# Mutating a minibinder against a Lactobacillaceae chemotaxis protein

The target is a chemotaxis protein from Lactobacillaceae, or possibly one domain of it.

Target sequence: MAKFNPKQAQIYIQTLQNVLTNTEETAERVTPFFTKLDDAKQADKVSEIPTAEFAEIKAEFEDTVASYKQNADQLNAASAPIRLLGIHKSLTSAYQKYAEATALMADAVVVTSHTIDNDKYEKSESDQAIYLEKIHAAVSKIMTTSM

Starting binder sequence: DPYARLLITYITLALPDIPRIRRRGGGAAAIERIIRILEEIIRVVEQFLARADANGDDDDDDDIDEIRYLLRQLQMLLEFYRRRRRREEEEERR

Modelled complex:
């Protein structure tokens, strides 16, 4: 009984599903705001984004960070079955770093000066790619180990 | 099967990354990364379906049917990017 608990596994899988679903929905919601910012940045037209829209983009990024931090908290609190503990730790670590990378993007949008911090912007993009790949790998391992 | 819904969610999460990678226009590196993502997803899906088949879970299960549909879409997409990789490799050699 202590080694295998069907209810624990069921709750754990539901937690993963909730986190991944929220991750996908949050990403979809923020994408048009990121696209607007990035198109402007590539065209050297960030100054042409109205101040209200620039502030809105930053607010949407901050909401995204808040959602991802909640997901990270859910993963950290989750009770993974014993055979998944190592993989779950990898997932939780990668997800926390992914959330930090998105926070860096929000910080890159400087509303008071109406500018983008280029170093933060580029590091955020790089880190998001790295840690999203690690999230995918960890989830893949959880499924292949559990199936 | 408790993992069928999780697998559908995993596939759904991974698909939006492809447009994000393409947006950066990284050429051969971006295409290769997309191919790796698709290959890993397909591997996991095929392993799941083989296991479901062996256990007799595959009849009249809407989630299994959805997973088979998604597999076909993933395979078509993988072939699309493999063709694009071949074209870009040929263009670089010219």
């Amino acid at each position: 009984m202590a080694k295998f608990n069907p209810k624990q596994a069921q709750i754990y899988i539901q937690t993963l599903q909730n986190v991944l679903t929220n991750t996908e929905e949050t990403a979809e919601r923020v994408t048009p705001f990121f696209t607007k910012l990035d198109d402007a940045k590539q065209a050297d037209k960030v100054s042409e984004i109205p101040t209200a829209e620039f502030a809105e983009i930053k607010a949407e990024f901050e909401d995204t960070v808040a959602s991802y931090k909640q997901n990270a908290d859910q993963l950290n609190a989750a009770s993974a079955p014993i055979r998944l503990l190592g993989i779950h730790k990898s997932l939780t670590s990668a997800y926390q770093k992914y959330a930090e990378a998105t926070a860096l993007m929000a910080d890159a949008v400087v509303v008071t000066s109406h500018t983008i911090d280029n170093d933060k912007y580029e590091k955020s993009e790089s880190d998001q790619a790295i840690y999203l790949e690690k999230i995918h790998a960890a989830v893949s391992k959880i499924m292949t180990t559990s199936m | 099967d408790p993992y069928a819904r999780l697998l559908i969610t995993y596939i759904t999460l991974a698909l939006p990354d492809i447009p994000r990678i393409r947006r950066r226009g990284g050429g051969a590196a971006a295409i290769e990364r997309i191919i790796r993502i698709l290959e890993e997803i397909i591997r996991v899906v095929e392993q799941f379906l083989a296991r479901a088949d062996a256990n007799g879970d595959d009849d009249d299960d809407d989630d299994i049917d959805e997973i088979r549909y998604l597999l076909r879409q993933l395979q078509m997409l993988l072939e699309f990017y493999r063709r694009r990789r071949r074209r870009e490799e040929e263009e670089e050699r010219r």

Every structure and binding effect described here is predicted by computation rather than measured.

## 1. R23L+R33L

Does R23L+R33L compromise binding relative to the starting design?

Prediction: Yes, it compromises it. The starting design remains the running best.

Binder R23, in helix 1, forms salt bridges with target D38 and D39. Binder R33, in helix 2, pairs with target E133 and rests against A129. The mutant cannot be placed reliably on the target, so its contacts are unknown. Leucine probably suits these acidic surroundings poorly, though the two mutations cannot be judged separately.

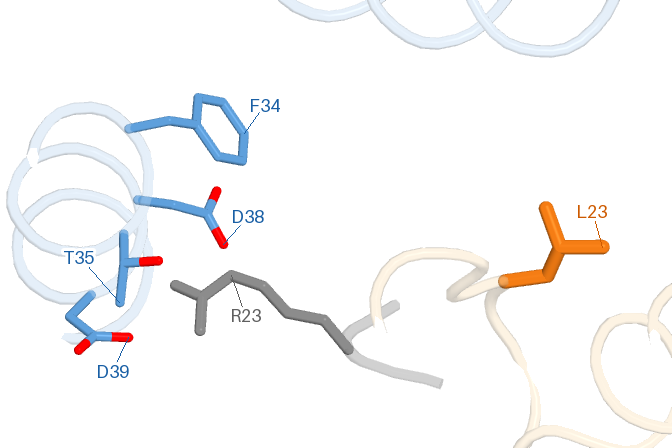
R23L near target F34, T35, D38 and D39, with the mutant laid onto the earlier pose, the old side chain gray, the new one orange and target residues blue. In every panel, a dashed line is a polar contact in that particular model; only those that persist from model to model count as bonds in the text.

## 2. A14N

What does A14N do to the binder's affinity for the target?

Prediction: It lowers it, and A14 stays.

Binder A14, in helix 1, only grazes target H136. Asparagine lies against that histidine and hydrogen-bonds to it, so the contacts do not explain the loss. One possibility is that taking the amide out of water costs more than the new bond repays.

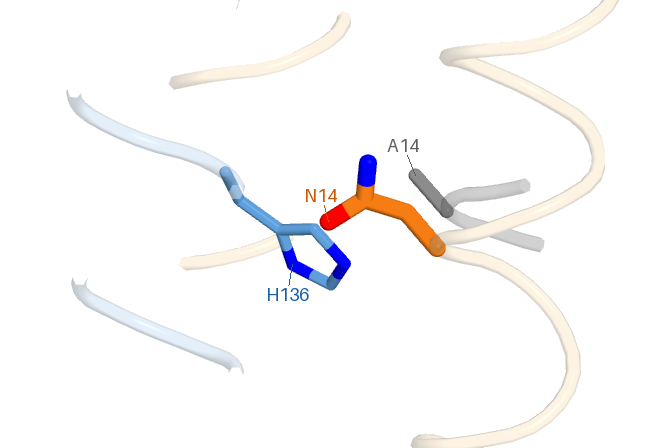
A14N beside target H136.

## 3. R5K

Is complex formation with the target favored or disfavored by R5K?

Prediction: Neither; formation is essentially unaffected. The running best keeps R5.

Both side chains are positive, and both merely brush target Q17 from helix 1. Elsewhere, binder Y10 gains contact with target S140, while binder D17 loses contact with target L132. This peripheral site seems to tolerate a conservative swap.

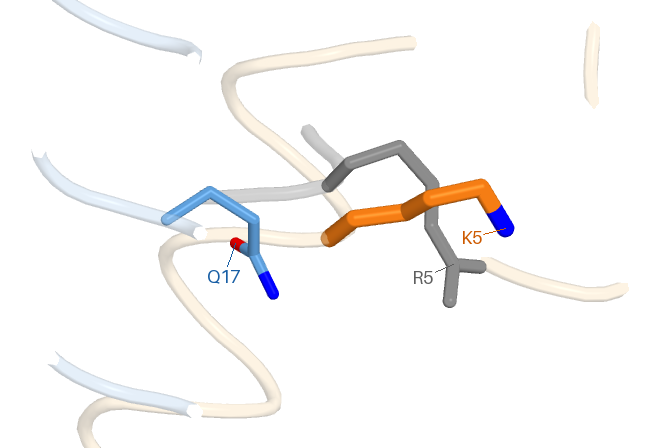
R5K beside target Q17.

## 4. Y10L

Can you tell what Y10L does to affinity for the target?

Prediction: It raises it. This mutant becomes the running best.

Binder Y10, in helix 1, sits against target H136, V139 and M143; leucine keeps H136 and V139. Binder I37 now meets target E133, while binder E40 loses its hydrogen bond to target S140. A smaller, wholly nonpolar side chain may fit this largely hydrophobic patch more comfortably.

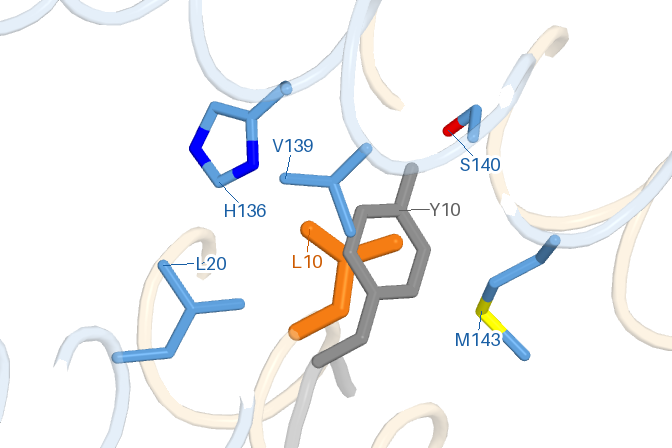
Y10L among target L20, H136, V139, S140 and M143.

## 5. V44A+Q47V

Does V44A+Q47V compromise binding relative to the running best?

Prediction: No, it is an improvement. Both mutations are carried forward.

In helix 2, binder V44 presses against target S140, M143 and T144, which alanine only skims. Binder Q47 contacts target T144 and M147, and valine retains M147. In helix 1, binder L10 reaches target S140, and binder D17 hydrogen-bonds to target H136. Binder R24 trades salt bridges with target D38 and E125 for a hydrogen bond to Q128.

Less bulk at position 44 may let the binder settle differently, and valine may suit the nearby methionine, but neither mutation is tested alone.

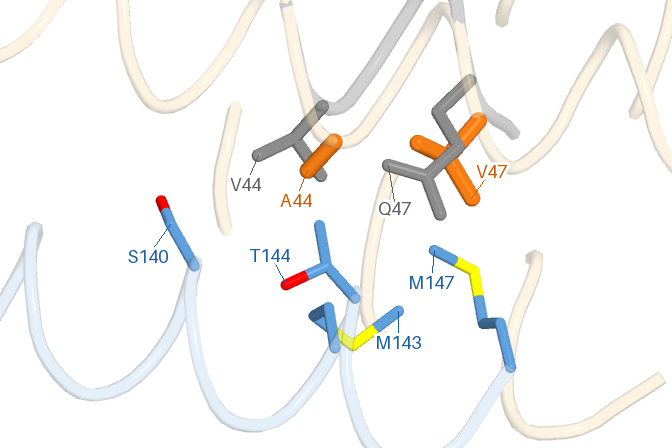
V44A+Q47V facing target S140, M143, T144 and M147.

## 6. A29F

What does A29F do to the binder's affinity for the target?

Prediction: It lowers it sharply, so A29 is retained.

Neither residue at this helix 2 position makes lasting contact with the target, so the contacts offer no explanation. A bulky ring might disturb the binder's own fold.

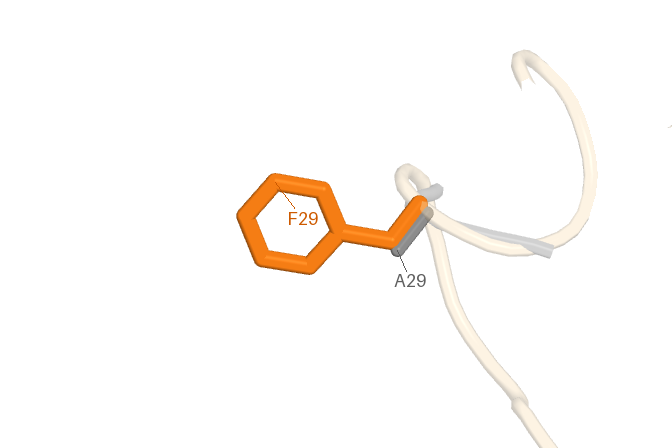
A29F, with no target residue near enough to draw.

## 7. Y3A

Is complex formation favored or disfavored by Y3A?

Prediction: Strongly disfavored. The running best keeps Y3.

Near the start of helix 1, binder Y3 lies against target I13, M143, S146 and M147. Alanine manages only a faint touch on M143. Binder V47 and F48 also lose target M147, although binder R51 gains a hydrogen bond to the backbone of target T144. The large ring appears both to cover a hydrophobic patch and to help hold helix 2 against it.

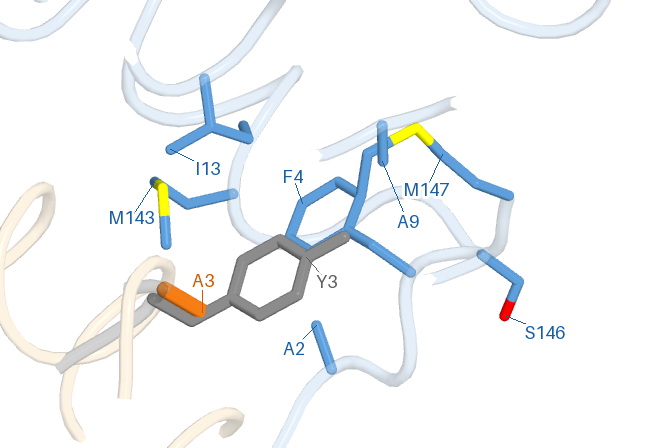
Y3A with nearby target residues, including I13, M143, S146 and M147.

## 8. R20E

Can you tell what R20E does to affinity for the target?

Prediction: It lowers it greatly, and the mutation is dropped.

Binder R20, in helix 1, runs along target A27 and hydrogen-bonds to T31. Glutamate hardly reaches T31. The hydrogen bond from binder D17 to target H136 also disappears, although binder R24 regains its salt bridge with target D38. Losing arginine's reach and hydrogen-bond donors probably unsettles this stretch of the interface.

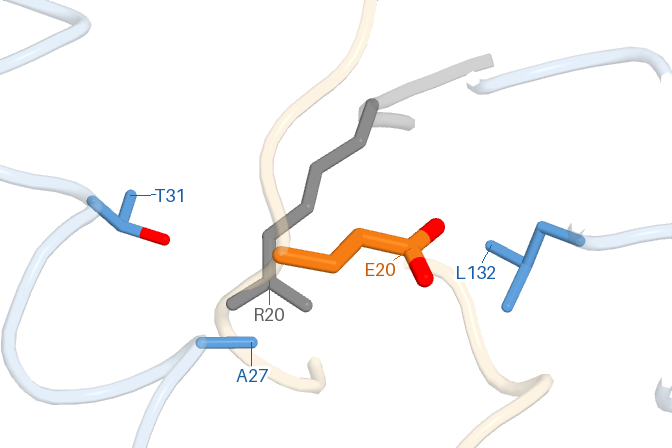
R20E near target A27, T31 and L132, with the old binder laid onto the new pose.

## 9. I37E+I41V

Does I37E+I41V compromise binding relative to the running best?

Prediction: Yes, severely. Both isoleucines stay.

In helix 2, binder I37 rests on target E133 and H136, while binder I41 lightly touches target H136 and S140. The mutant has no dependable bound arrangement to compare. Placing a negative charge beside target E133 is a plausible cause, but shortening I41 could also contribute.

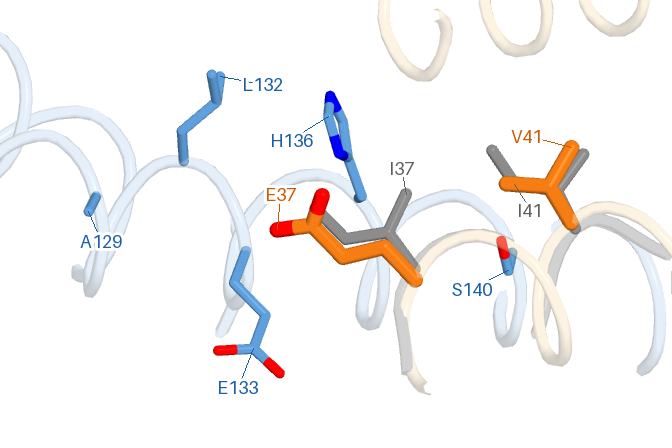
I37E+I41V near target A129, L132, E133, H136 and S140.

## 10. F48M

What does F48M do to the binder's affinity for the target?

Prediction: It lowers it. The running best is unchanged.

Binder F48, in helix 2, contacts target M147, and so does its replacement, so the contacts alone do not account for the result. A flat aromatic ring may be a better partner for the target's methionine sulfur than a nonaromatic chain.

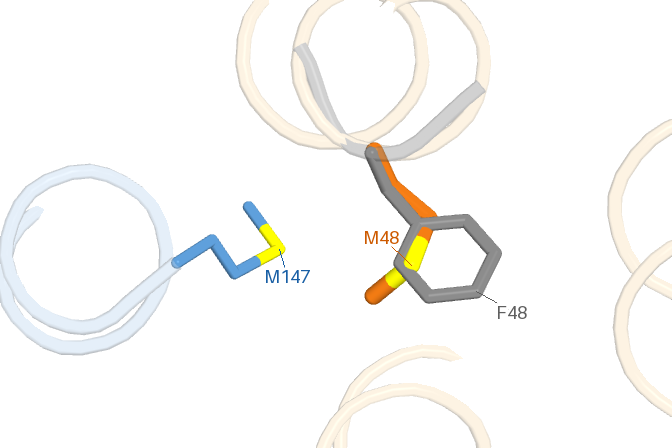
F48M beside target M147.

## 11. R20K

Is complex formation favored or disfavored by R20K?

Prediction: Heavily disfavored, so R20 stays.

Lysine keeps the positive charge but loses arginine's contacts with target A27 and T31, finding no steady partner. Binder R23 loses its salt bridge with target D38, and target H136 hydrogen-bonds to the backbone of binder A14 instead of to binder D17. Together with R20E, this suggests that charge is not enough: arginine's length and guanidinium group seem to matter.

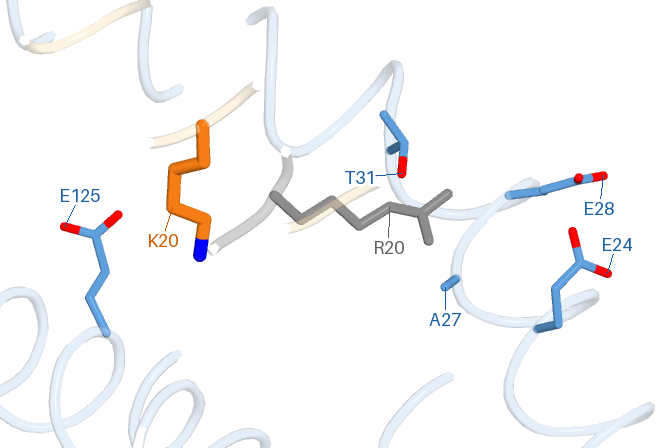
R20K near target E24, A27, E28, T31 and E125.

## 12. F48L

Can you tell what F48L does to affinity for the target?

Prediction: It lowers it steeply, and F48 is retained.

Leucine still meets target M147, but distant contacts shift. Binder D17 loses target L132 and H136, which binder L13 and A14 respectively pick up, and binder R24 no longer rests on target E125. Since methionine also falls short, hydrophobicity alone seems insufficient at position 48. The ring's shape may help seat the whole binder.

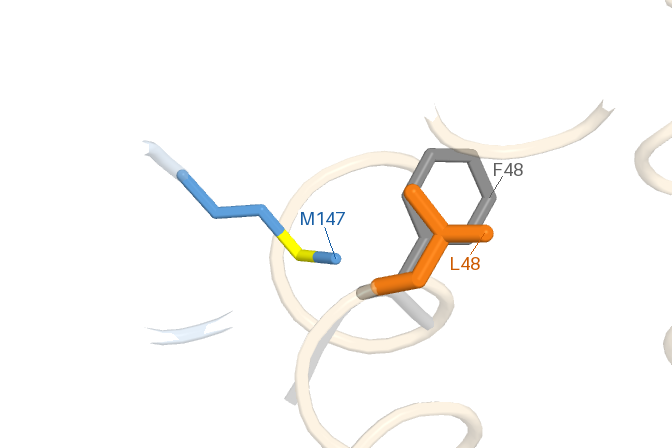
F48L beside target M147.

## 13. R36E+R51Q

Does R36E+R51Q compromise binding relative to the running best?

Prediction: Yes, by a wide margin. Neither mutation is kept.

Binder R36, in helix 2, forms a salt bridge with target E133; glutamate puts a like charge there instead. Farther along the helix, binder R51 leans on target M147, which glutamine scarcely reaches. Binder R33 also loses target A129 and I130. Repulsion probably contributes, but its effect cannot be separated from that of R51Q.

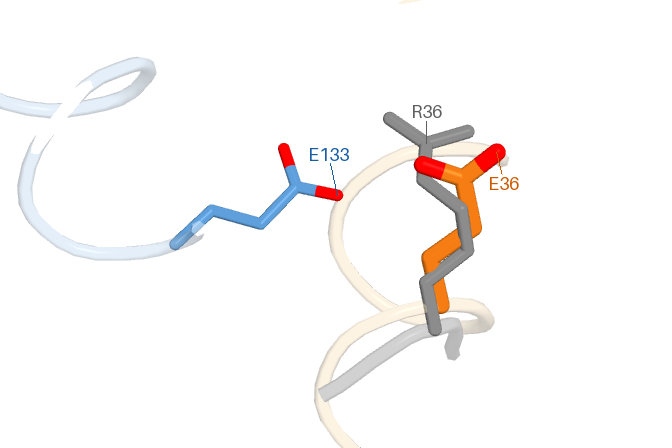
R36E beside target E133.

## 14. T9A

What does T9A do to the binder's affinity for the target?

Prediction: It raises it. T9A joins the running best.

Binder T9, in helix 1, hydrogen-bonds to target Q17 and sits against Q17 and L20. Alanine only brushes these and target T21. Binder L6 also loses a backbone hydrogen bond to target Q17, and binder L10 parts from target S140. These losses do not explain the gain. Alanine favors helices more than β-branched threonine does, and it might also relieve crowding.

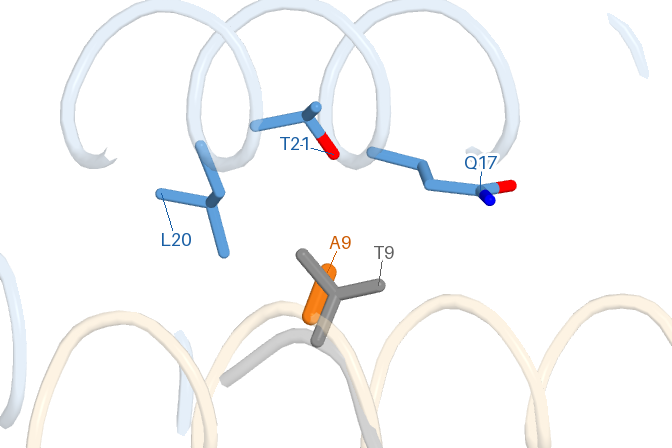
T9A facing target Q17, L20 and T21.

## 15. P16G

Is complex formation favored or disfavored by P16G?

Prediction: Favored. The mutation is carried forward.

At this helix 1 position, proline and glycine both make only marginal contact with target E24. Around them, binder R20 gains a salt bridge with that glutamate, binder T12 loses contact with it, and binder D17 brings a like charge close. Binder L6 also gains target L20. Removing proline's rigid ring may let the helix adjust, with gains that outweigh the repulsion.

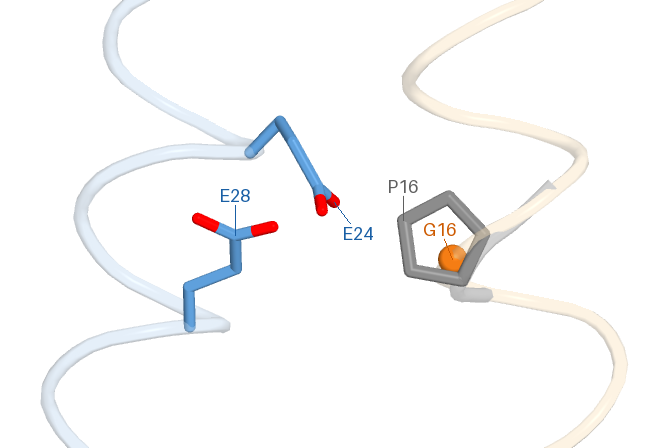
P16G near target E24 and E28.

## 16. E40S

Can you tell what E40S does to affinity for the target?

Prediction: It leaves it about unchanged, and E40 stays.

Binder E40, in helix 2, grazes target S140, whereas serine hydrogen-bonds to it. Binder R5 also settles against target Q17. The new hydrogen bond may simply replace one that water would supply.

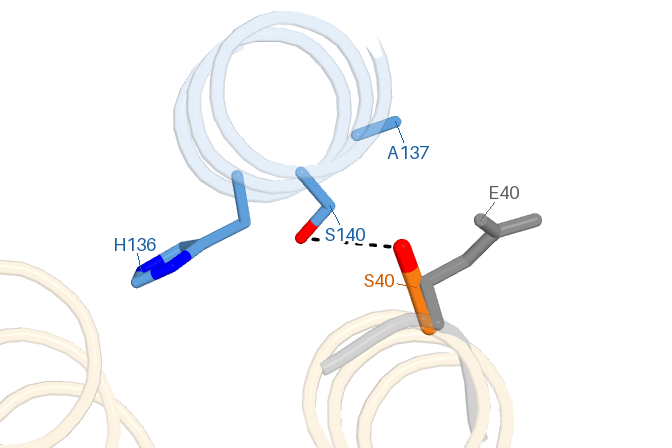
E40S near target H136, A137 and S140.

## 17. R5K+E40S

Does R5K+E40S compromise binding relative to the running best?

Prediction: No, it roughly matches it. Neither mutation is carried forward.

Binder K5, like arginine, only skims target Q17. Binder S40 again turns a light touch on target S140 into a hydrogen bond, and binder L6 gains target V139. Two mutations that are neutral apart show no benefit together.

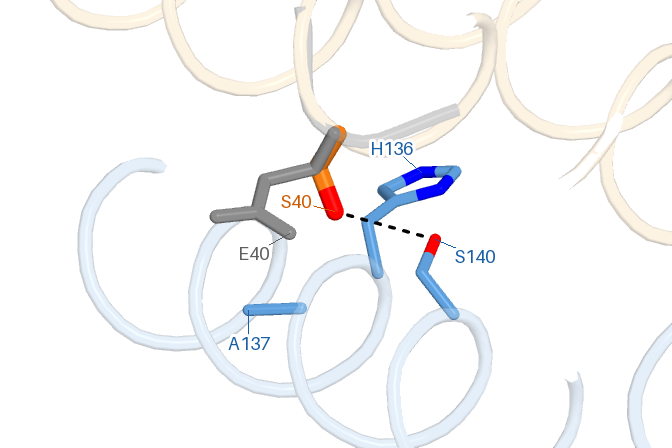
E40S in the double mutant, near target H136, A137 and S140.

## The overall best design

The best design carries T9A+Y10L+P16G+V44A+Q47V. It is predicted to bind far better than the starting design, and its interface is modeled with confidence.

Final binder sequence: DPYARLLIALITLALGDIPRIRRRGGGAAAIERIIRILEEIIRAVEVFLARADANGDDDDDDDIDEIRYLLRQLQMLLEFYRRRRRREEEEERR

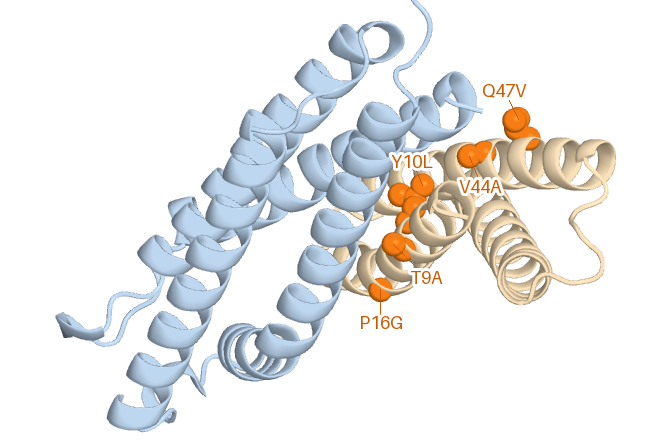
The whole final complex, with the target pale blue, the binder pale orange and side chains that differ from the start as orange spheres.

## What this target wants from a binder

The predictions favor hydrophobic cover over target I13, L16, L20, V139, M143 and M147, supplied mainly by binder Y3, L6, L7, L10, V47 and F48. They prefer aromatic rings at binder positions 3 and 48, but leucine over tyrosine at 10.

They also favor arginines facing the target's acids: binder R20 at target E24, binder R23 at target D38 and D39, and binder R33 and R36 at target E133, with nonpolar binder I37 alongside. Only R20 is tested alone, and even lysine cannot replace it.

Small residues are favored elsewhere on the binder: alanine at 9, glycine over proline at 16, and alanine at 44 when paired with valine at 47. The predictions argue against phenylalanine at binder position 29, asparagine at 14 and, on the evidence of double mutants, acids facing target E133. An extra hydrogen bond alone is no reason to expect tighter binding.